# Reading the interface of a minibinder with Ypar31

The target was the Ypar31 protein, or possibly one domain of it. Its binding site comprised a β-strand available for pairing, together with nearby strands, loops and helical residues.

Target sequence: MNVISAILLNEHPVKGCIQDGNGNTKPFPIFAIDGLPLNIWISKNTSFKDANSSVPAQGWLYDFENSVPLSNAWKLLKPETSEYGAVSTVIPILICSDDLDLVCNVIMIEQMVTESEVQWIRFGVAWNNMHDLVTSVVWEKPFTSPVLTFKLSNFEEAYNNLKNLDEVWSGAI

Starting minibinder, 70 residues: GEKYAYSITILDDDGRSYYNMLYVYEDDDHTITMQVFVPVDPGDNDETVLEIFEKYKKQFLKFIEEIKNQ

Structure prediction before any mutation:
């Protein structure tokens, strides 16, 4: 069973650090997996080694004019089941920090929610422009990481905390 | 062997509803997903939804062939 949390990442290893209007490094909200920031966790545990310079897609997609992709990124991440049981969802989770848009590599997850657990089944990259209504993903194969499994209550708390941090973060500067 | 999986769910977003159509393909070398958001029209029936689903299924099959021919 893995542990997920929401943190403010203020270390500057690579391009993933964002600056405020005065040029100072601004901490940004991100998930942590078993205590490790998500961008670093993915870089170490998958074939996507450049992920360590990426930032969360949810917190950084709000500048797009088309609200459907942004709304879907947060909505799909929220752990909900259908009346027909568990359903996999495909969610953008990281984007590169250079362009902060969907033209760069977009790291995707497949999320499955049950009554008691949230699973991140696999990691991949978006193959096409995320501005379209159609998102195509090529998953990492062979898989280099285990399936991440979170207790539903742990994931819900982390999701809500990340969303709250993002709202404060976006409103502060 | 080749495996296919499909699903249709409904996503509600800020007072608007969308079909979330999901297409999954897997073989020994590839695992591929296509996700399509389709606005829910109040006049939709099962036949209309199936026609839309089948249209995007054709697009998904083309995408699979592109990846396999890389």
């Amino acid at each position: 069973m893995n542990v997920i949390s929401a943190i403010l990442l203020n270390e500057h290893p690579v391009k993933g650090c964002i600056q405020d209007g005065n040029g100072n490094t601004k901490p940004f909200p991100i998930f942590a997996i078993d205590g490790l920031p998500l961008n670093i966790w993915i870089s170490k545990n998958t074939s996507f080694k450049d992920a360590n310079s990426s930032v969360p897609a949810q917190g950084w997609l709000y500048d797009f004019e088309n609200s459907v992709p942004l709304s879907n990124a947060w909505k799909l991440l929220k752990p909900e089941t259908s009346e027909y049981g568990a359903v996999s969802t495909v969610i953008p989770i990281l984007i590169c920090s250079d362009d902060l848009d969907l033209v760069c590599n977009v790291i995707m997850i497949e999320q499955m929610v049950t009554e008691s657990e949230v699973q991140w089944i696999r990691f991949g990259v978006a193959w096409n422009n995320m501005h379209d209504l159609v998102t195509s993903v090529v998953w990492e194969k062979p898989f280099t990481s285990p399936v991440l499994t979170f207790k539903l209550s742990n994931f819900e708390e982390a999701y809500n905390n990340l969303k709250n941090l993002d709202e404060v973060w976006s409103g502060a500067i | 062997g080749e495996k296919y999986a499909y699903s249709i769910t409904i996503l509600d977003d800020d007072g608007r509803s969308y079909y979330n159509m999901l297409y999954v393909y897997e073989d020994d070398d590839h695992t591929i997903t296509m996700q399509v958001f389709v606005p829910v029209d109040p006049g939709d029936n099962d036949e209309t939804v199936l026609e839309i689903f089948e249209k995007y299924k054709k697009q998904f099959l083309k995408f699979i062939e592109e990846i396999k021919n890389q």

All structures and effects on binding described here were computed rather than measured.

At the start, binder strand 3 paired backbone to backbone with target L133, T135, V137 and W139, while the binder's helix rested against target W127, V134, S136 and V138. Each variant added one mutation to the best design so far, and only predicted improvements were carried forward.

## The helix and the pairing strand

Q59F was predicted to leave the binder's hold on the target looser than at the start. The helix glutamine had only grazed target V134, and phenylalanine found no lasting partner. A larger hydrophobic group thus added no packing, although so faint a contact hardly explained the loss.

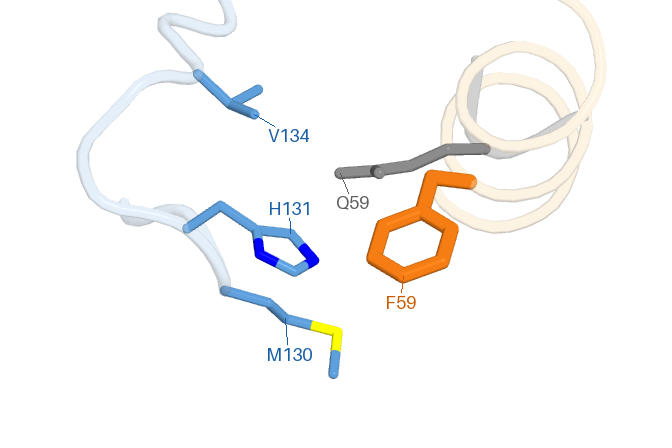
Q59F near target M130, H131 and V134, with the old side chain gray, the new one orange and target residues blue. Each close-up shows one of several predicted models, with close polar atoms joined by dashes; the discussion ignores those that don't recur across predictions.

When T31A was made, the binder was expected to bind better, and the mutation was kept. On strand 3, alanine preserved the backbone hydrogen bond and packing with target W139, lost threonine's hydrogen bond to target K141, and added contact with target F143. Elsewhere, binder Y18 met target P69 and binder F37 met target L70, while binder Q35 let go of target V90. The benefit may have come from a small resettling of the whole interface.

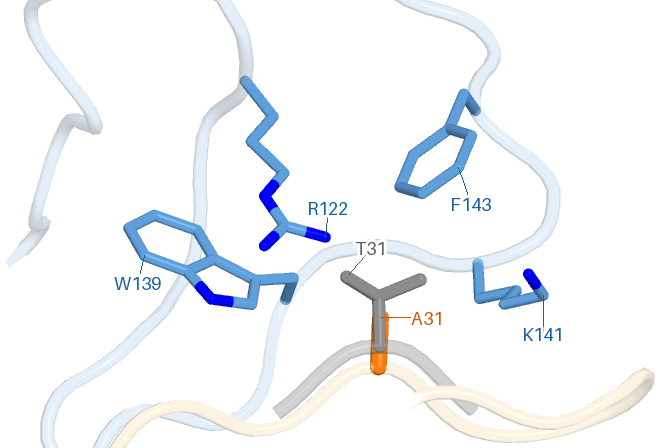
T31A with target R122, W139, K141 and F143.

T33F gave what was likely a far poorer binder than the best design so far. Threonine, in the middle of strand 3, had paired with the backbone of target V137, packed against target V90 and W139, and hydrogen-bonded to that tryptophan. The phenylalanine variant could not be placed reliably, suggesting that the ring was too large for this niche.

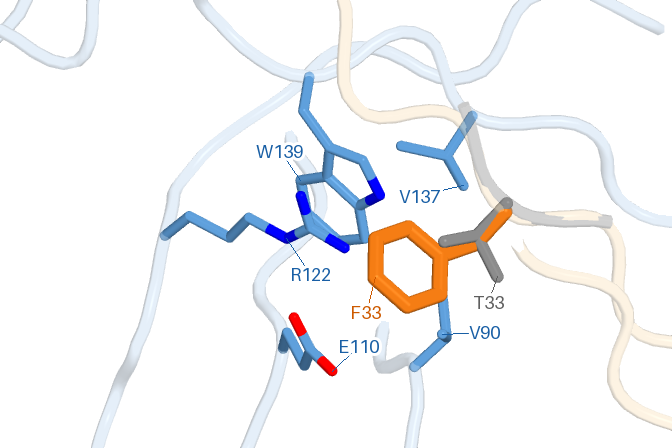
T33F laid onto the earlier design's pose, with target V90, E110, R122, V137 and W139.

In the presence of I32A, modelled binding appeared enhanced, so it joined T31A. This strand 3 residue brushed target V137 and W139 before and after, and as alanine also target V138. Binder Q35 regained its hydrogen bond and packing with target V90, binder E66 hydrogen-bonded to target W127, and binder I67 left target V138. The smaller side chain perhaps helped indirectly, letting strand and helix settle differently.

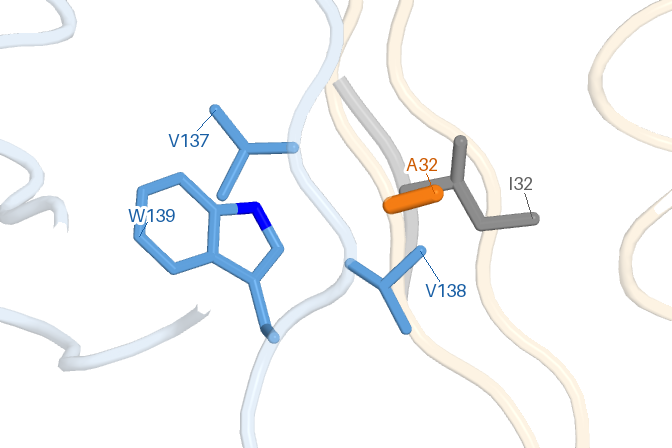
I32A beside target V137, V138 and W139.

The computed result for A31S was essentially unaltered binding. Serine retained alanine's contacts with target W139 and hydrogen-bonded to target R122, which also formed a salt bridge with binder E26. Polar groups must shed water to pair, which may have cancelled the gain. Alanine stayed.

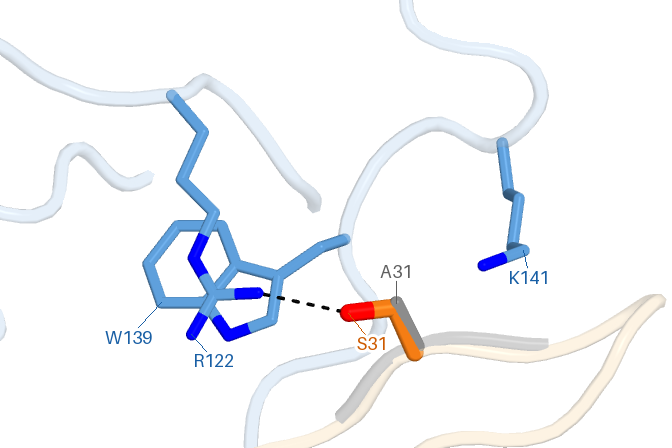
A31S with target R122, W139 and K141.

## Strand 2 and the helix

L22M left the predicted hold on the target about as it was. Leucine, on strand 2, had skimmed target S88, and the more flexible methionine skimmed both target S88 and T89. Neither packed firmly against these small polar residues.

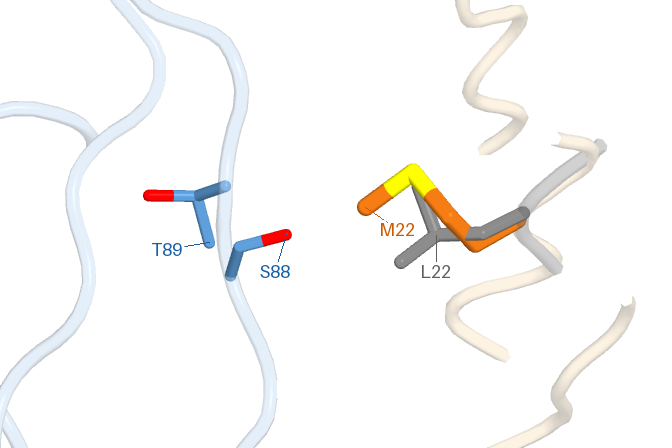
L22M near target S88 and T89.

With D27W made, the binder was expected to bind far worse. The strand 2 aspartate had used its backbone to hydrogen-bond to target K141, whereas tryptophan made no persistent contact. Binder E26 switched its salt bridge from target K141 to target R122, and binder D29 came to rest against the lysine. Replacing a small acid with a bulky ring probably disturbed an acidic stretch suited to that positive charge.

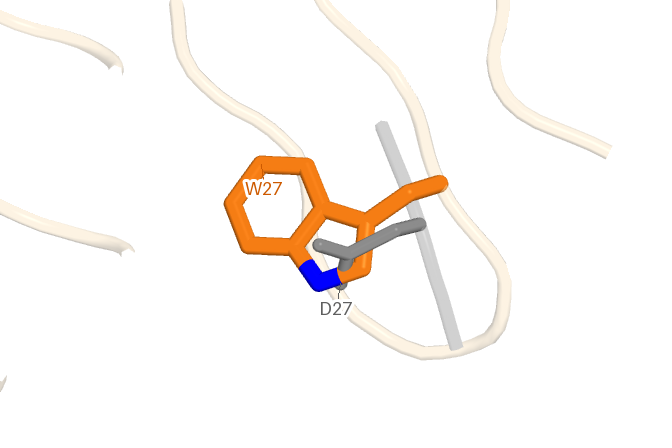
D27W, with no target residue close enough to be drawn.

E66L yielded a binder predicted to be on par with the best design so far. The helix glutamate's hydrogen bond to target W127 gave way to a glancing contact from leucine, so that bond seemed dispensable.

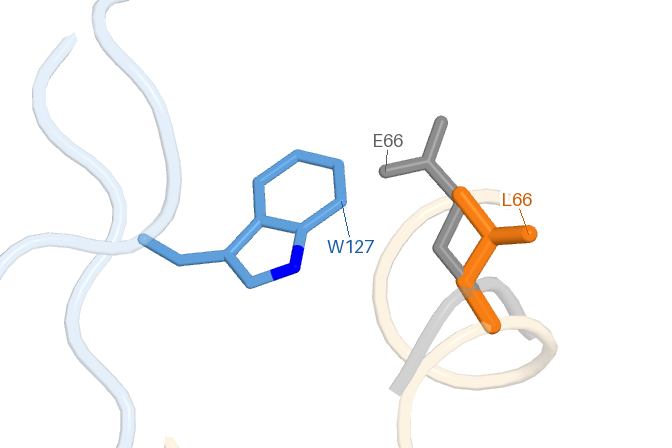
E66L beside target W127.

## Along the pairing strand

With A32R present, modelled binding appeared greatly diminished. Alanine had only lightly contacted target V137, V138 and W139, yet with arginine no dependable bound arrangement emerged. Given that alanine also outranked isoleucine, the position probably had little room, and a charge may have added to the cost.

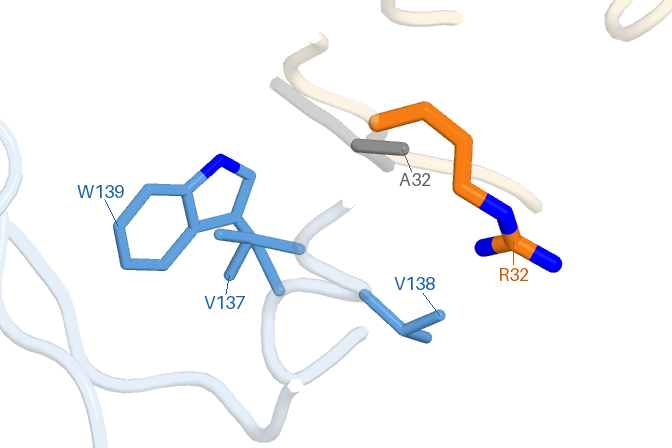
A32R with target V137, V138 and W139.

For Q35L, computed binding was about the same. Leucine kept the backbone pairing with target T135 but lost glutamine's packing on target V90 and its hydrogen bond to that residue's backbone. Binder T33 also lost contact with target V90, and binder F37 with target L76. Here the main-chain pairing seemed to matter more than the side-chain amide.

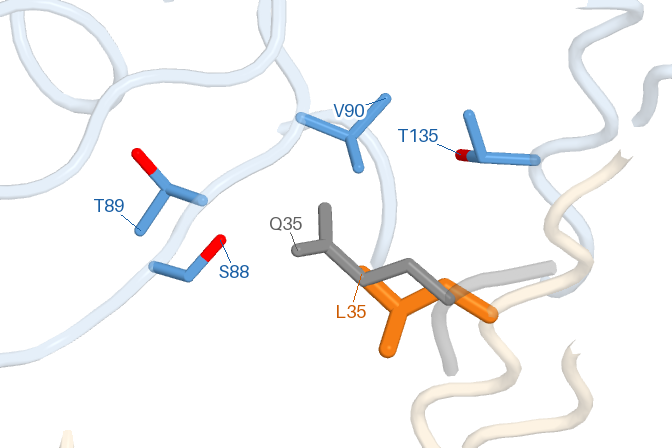
Q35L among target S88, T89, V90 and T135.

A31F was predicted to leave the binder's grip much as before. The ring lay against target R122 and W139, and the backbone bond survived, but binder T33 and Q35 both lost target V90. Since alanine, serine and phenylalanine fared alike, size alone could not explain threonine's disadvantage. Its branching close to the backbone was one possible cause.

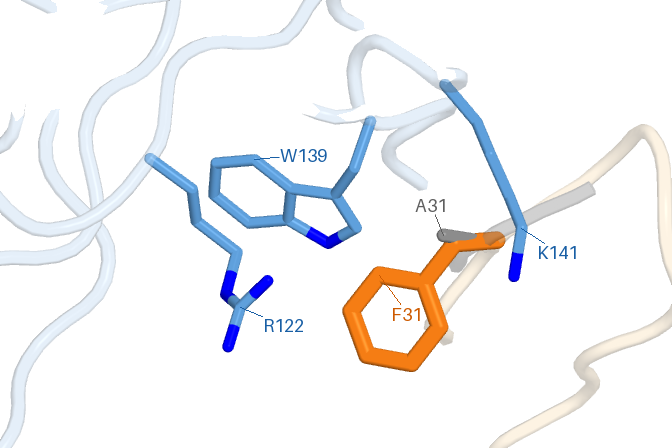
A31F with target R122, W139 and K141.

## The helix end and the acidic loop

Once I67V was made, the binder was expected to bind about equally well. Valine, one carbon smaller, still packed against target W127 from the end of the helix, so either branched side chain apparently sufficed. New packing between binder L22 and target S88 brought no clear advantage.

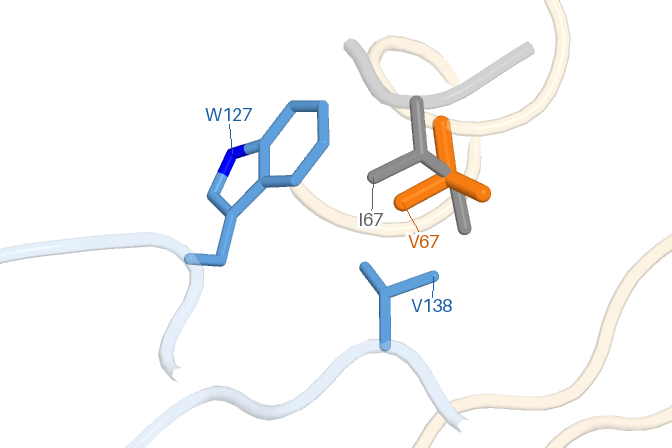
I67V near target W127 and V138.

D28Q produced a binder likely level with the best design so far. Both loop residues made only fleeting contact with target K141, suggesting that this particular negative charge contributed little.

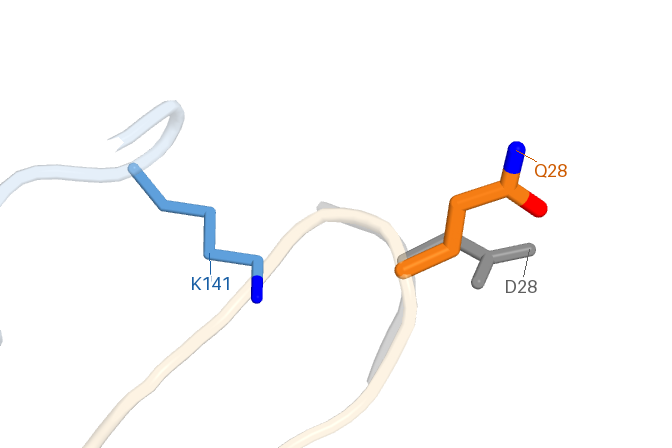
D28Q near target K141.

## Strand 3 and the binder's periphery

In the presence of F37L, predicted binding appeared stronger, and the mutation was carried forward with T31A+I32A. Phenylalanine, late in strand 3, had packed against target L70 and L76. Leucine packed against target V68 and L76 and restored the backbone hydrogen bond to target L133 seen at the start. Binder Y18 also settled against target N72, and binder L22 against target S88. A smaller, still hydrophobic side chain probably suited this nonpolar patch while letting the strands close together.

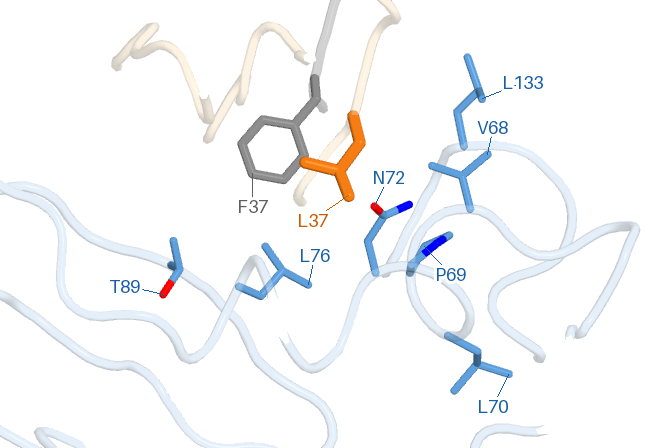
F37L among target V68, P69, L70, N72, L76, T89 and L133.

Binding computed for E2R was effectively unchanged. Neither residue in this N-terminal loop held a contact with the target, consistent with a harmless charge reversal. Binder Q59 gained packing against target V134 without evident benefit.

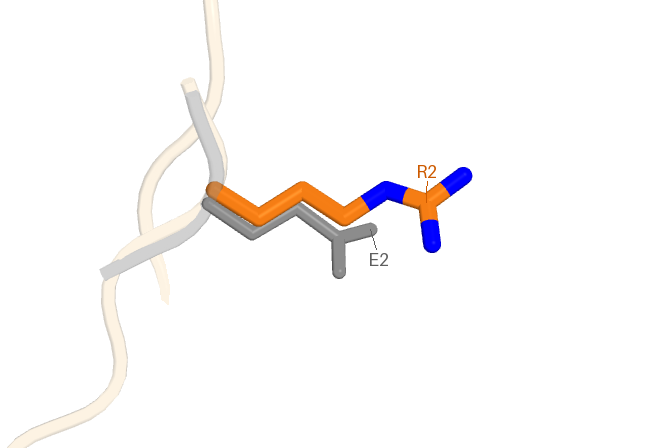
E2R, with no target residue near enough to be shown.

H30Y left the modelled hold on the target where it was. At the beginning of strand 3, histidine and tyrosine alike only grazed target K141, so exchanging the rings offered nothing new.

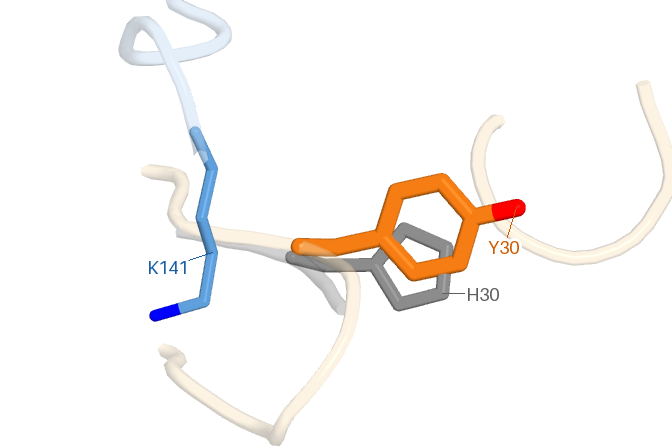
H30Y beside target K141.

When T33F was made on the T31A+I32A+F37L background, the binder was again expected to bind far worse. Threonine had retained its contacts with target V90, V137 and W139, and phenylalanine once more gave no trustworthy placement. Trimming binder positions 32 and 37 had apparently made no room for a ring here.

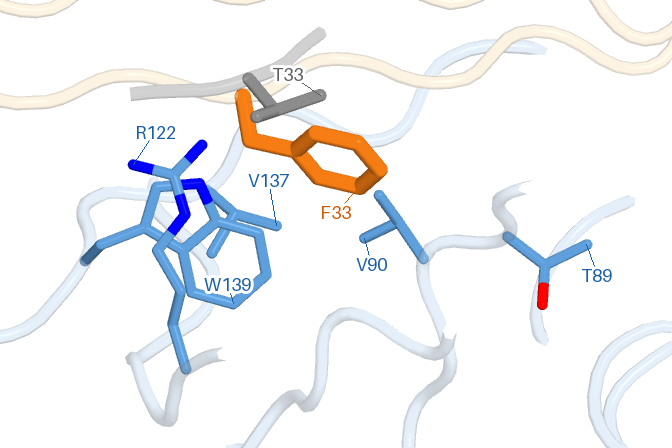
T33F laid onto the earlier design's pose, with target T89, V90, R122, V137 and W139.

## The interface as a whole

The best design overall was T31A+I32A+F37L. It was predicted to bind far better than the start, and its interface was modelled with confidence.

Final sequence: GEKYAYSITILDDDGRSYYNMLYVYEDDDHAATMQVLVPVDPGDNDETVLEIFEKYKKQFLKFIEEIKNQ

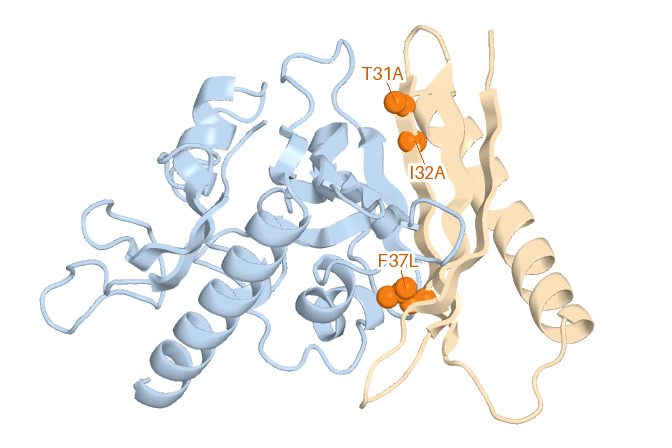
The whole final complex, with the target pale blue, the binder pale orange and side chains that differ from the start as orange spheres.

The predictions favored a binder whose strand 3 paired with target W139, V137, T135 and L133 through the backbones of binder positions 31, 33, 35 and 37. Among the side chains tried, they preferred small alanine at 32, compact, hydrogen-bonding threonine at 33, and leucine over phenylalanine at 37. Position 31 accepted alanine, serine or phenylalanine, with threonine ranking below alanine, while 35 accepted glutamine or leucine.

Around that strand, the favored design covered target V134 with binder M34, V36 and Y56, and target W127 with binder F63, I67 and Q70. Binder L11 and Y18 lay against the target's helical residues, and the acidic binder residues D13 and E26 paired with target K75 and K141, respectively. Most of these supporting positions were not varied, so their individual worth remained untested.

The changes to avoid, according to the predictions, were a long, charged side chain at binder position 32 and bulky aromatic rings at 27, 33 and 59. Overall, a closely fitting strand was favored over added bulk or extra polar contacts at the margins.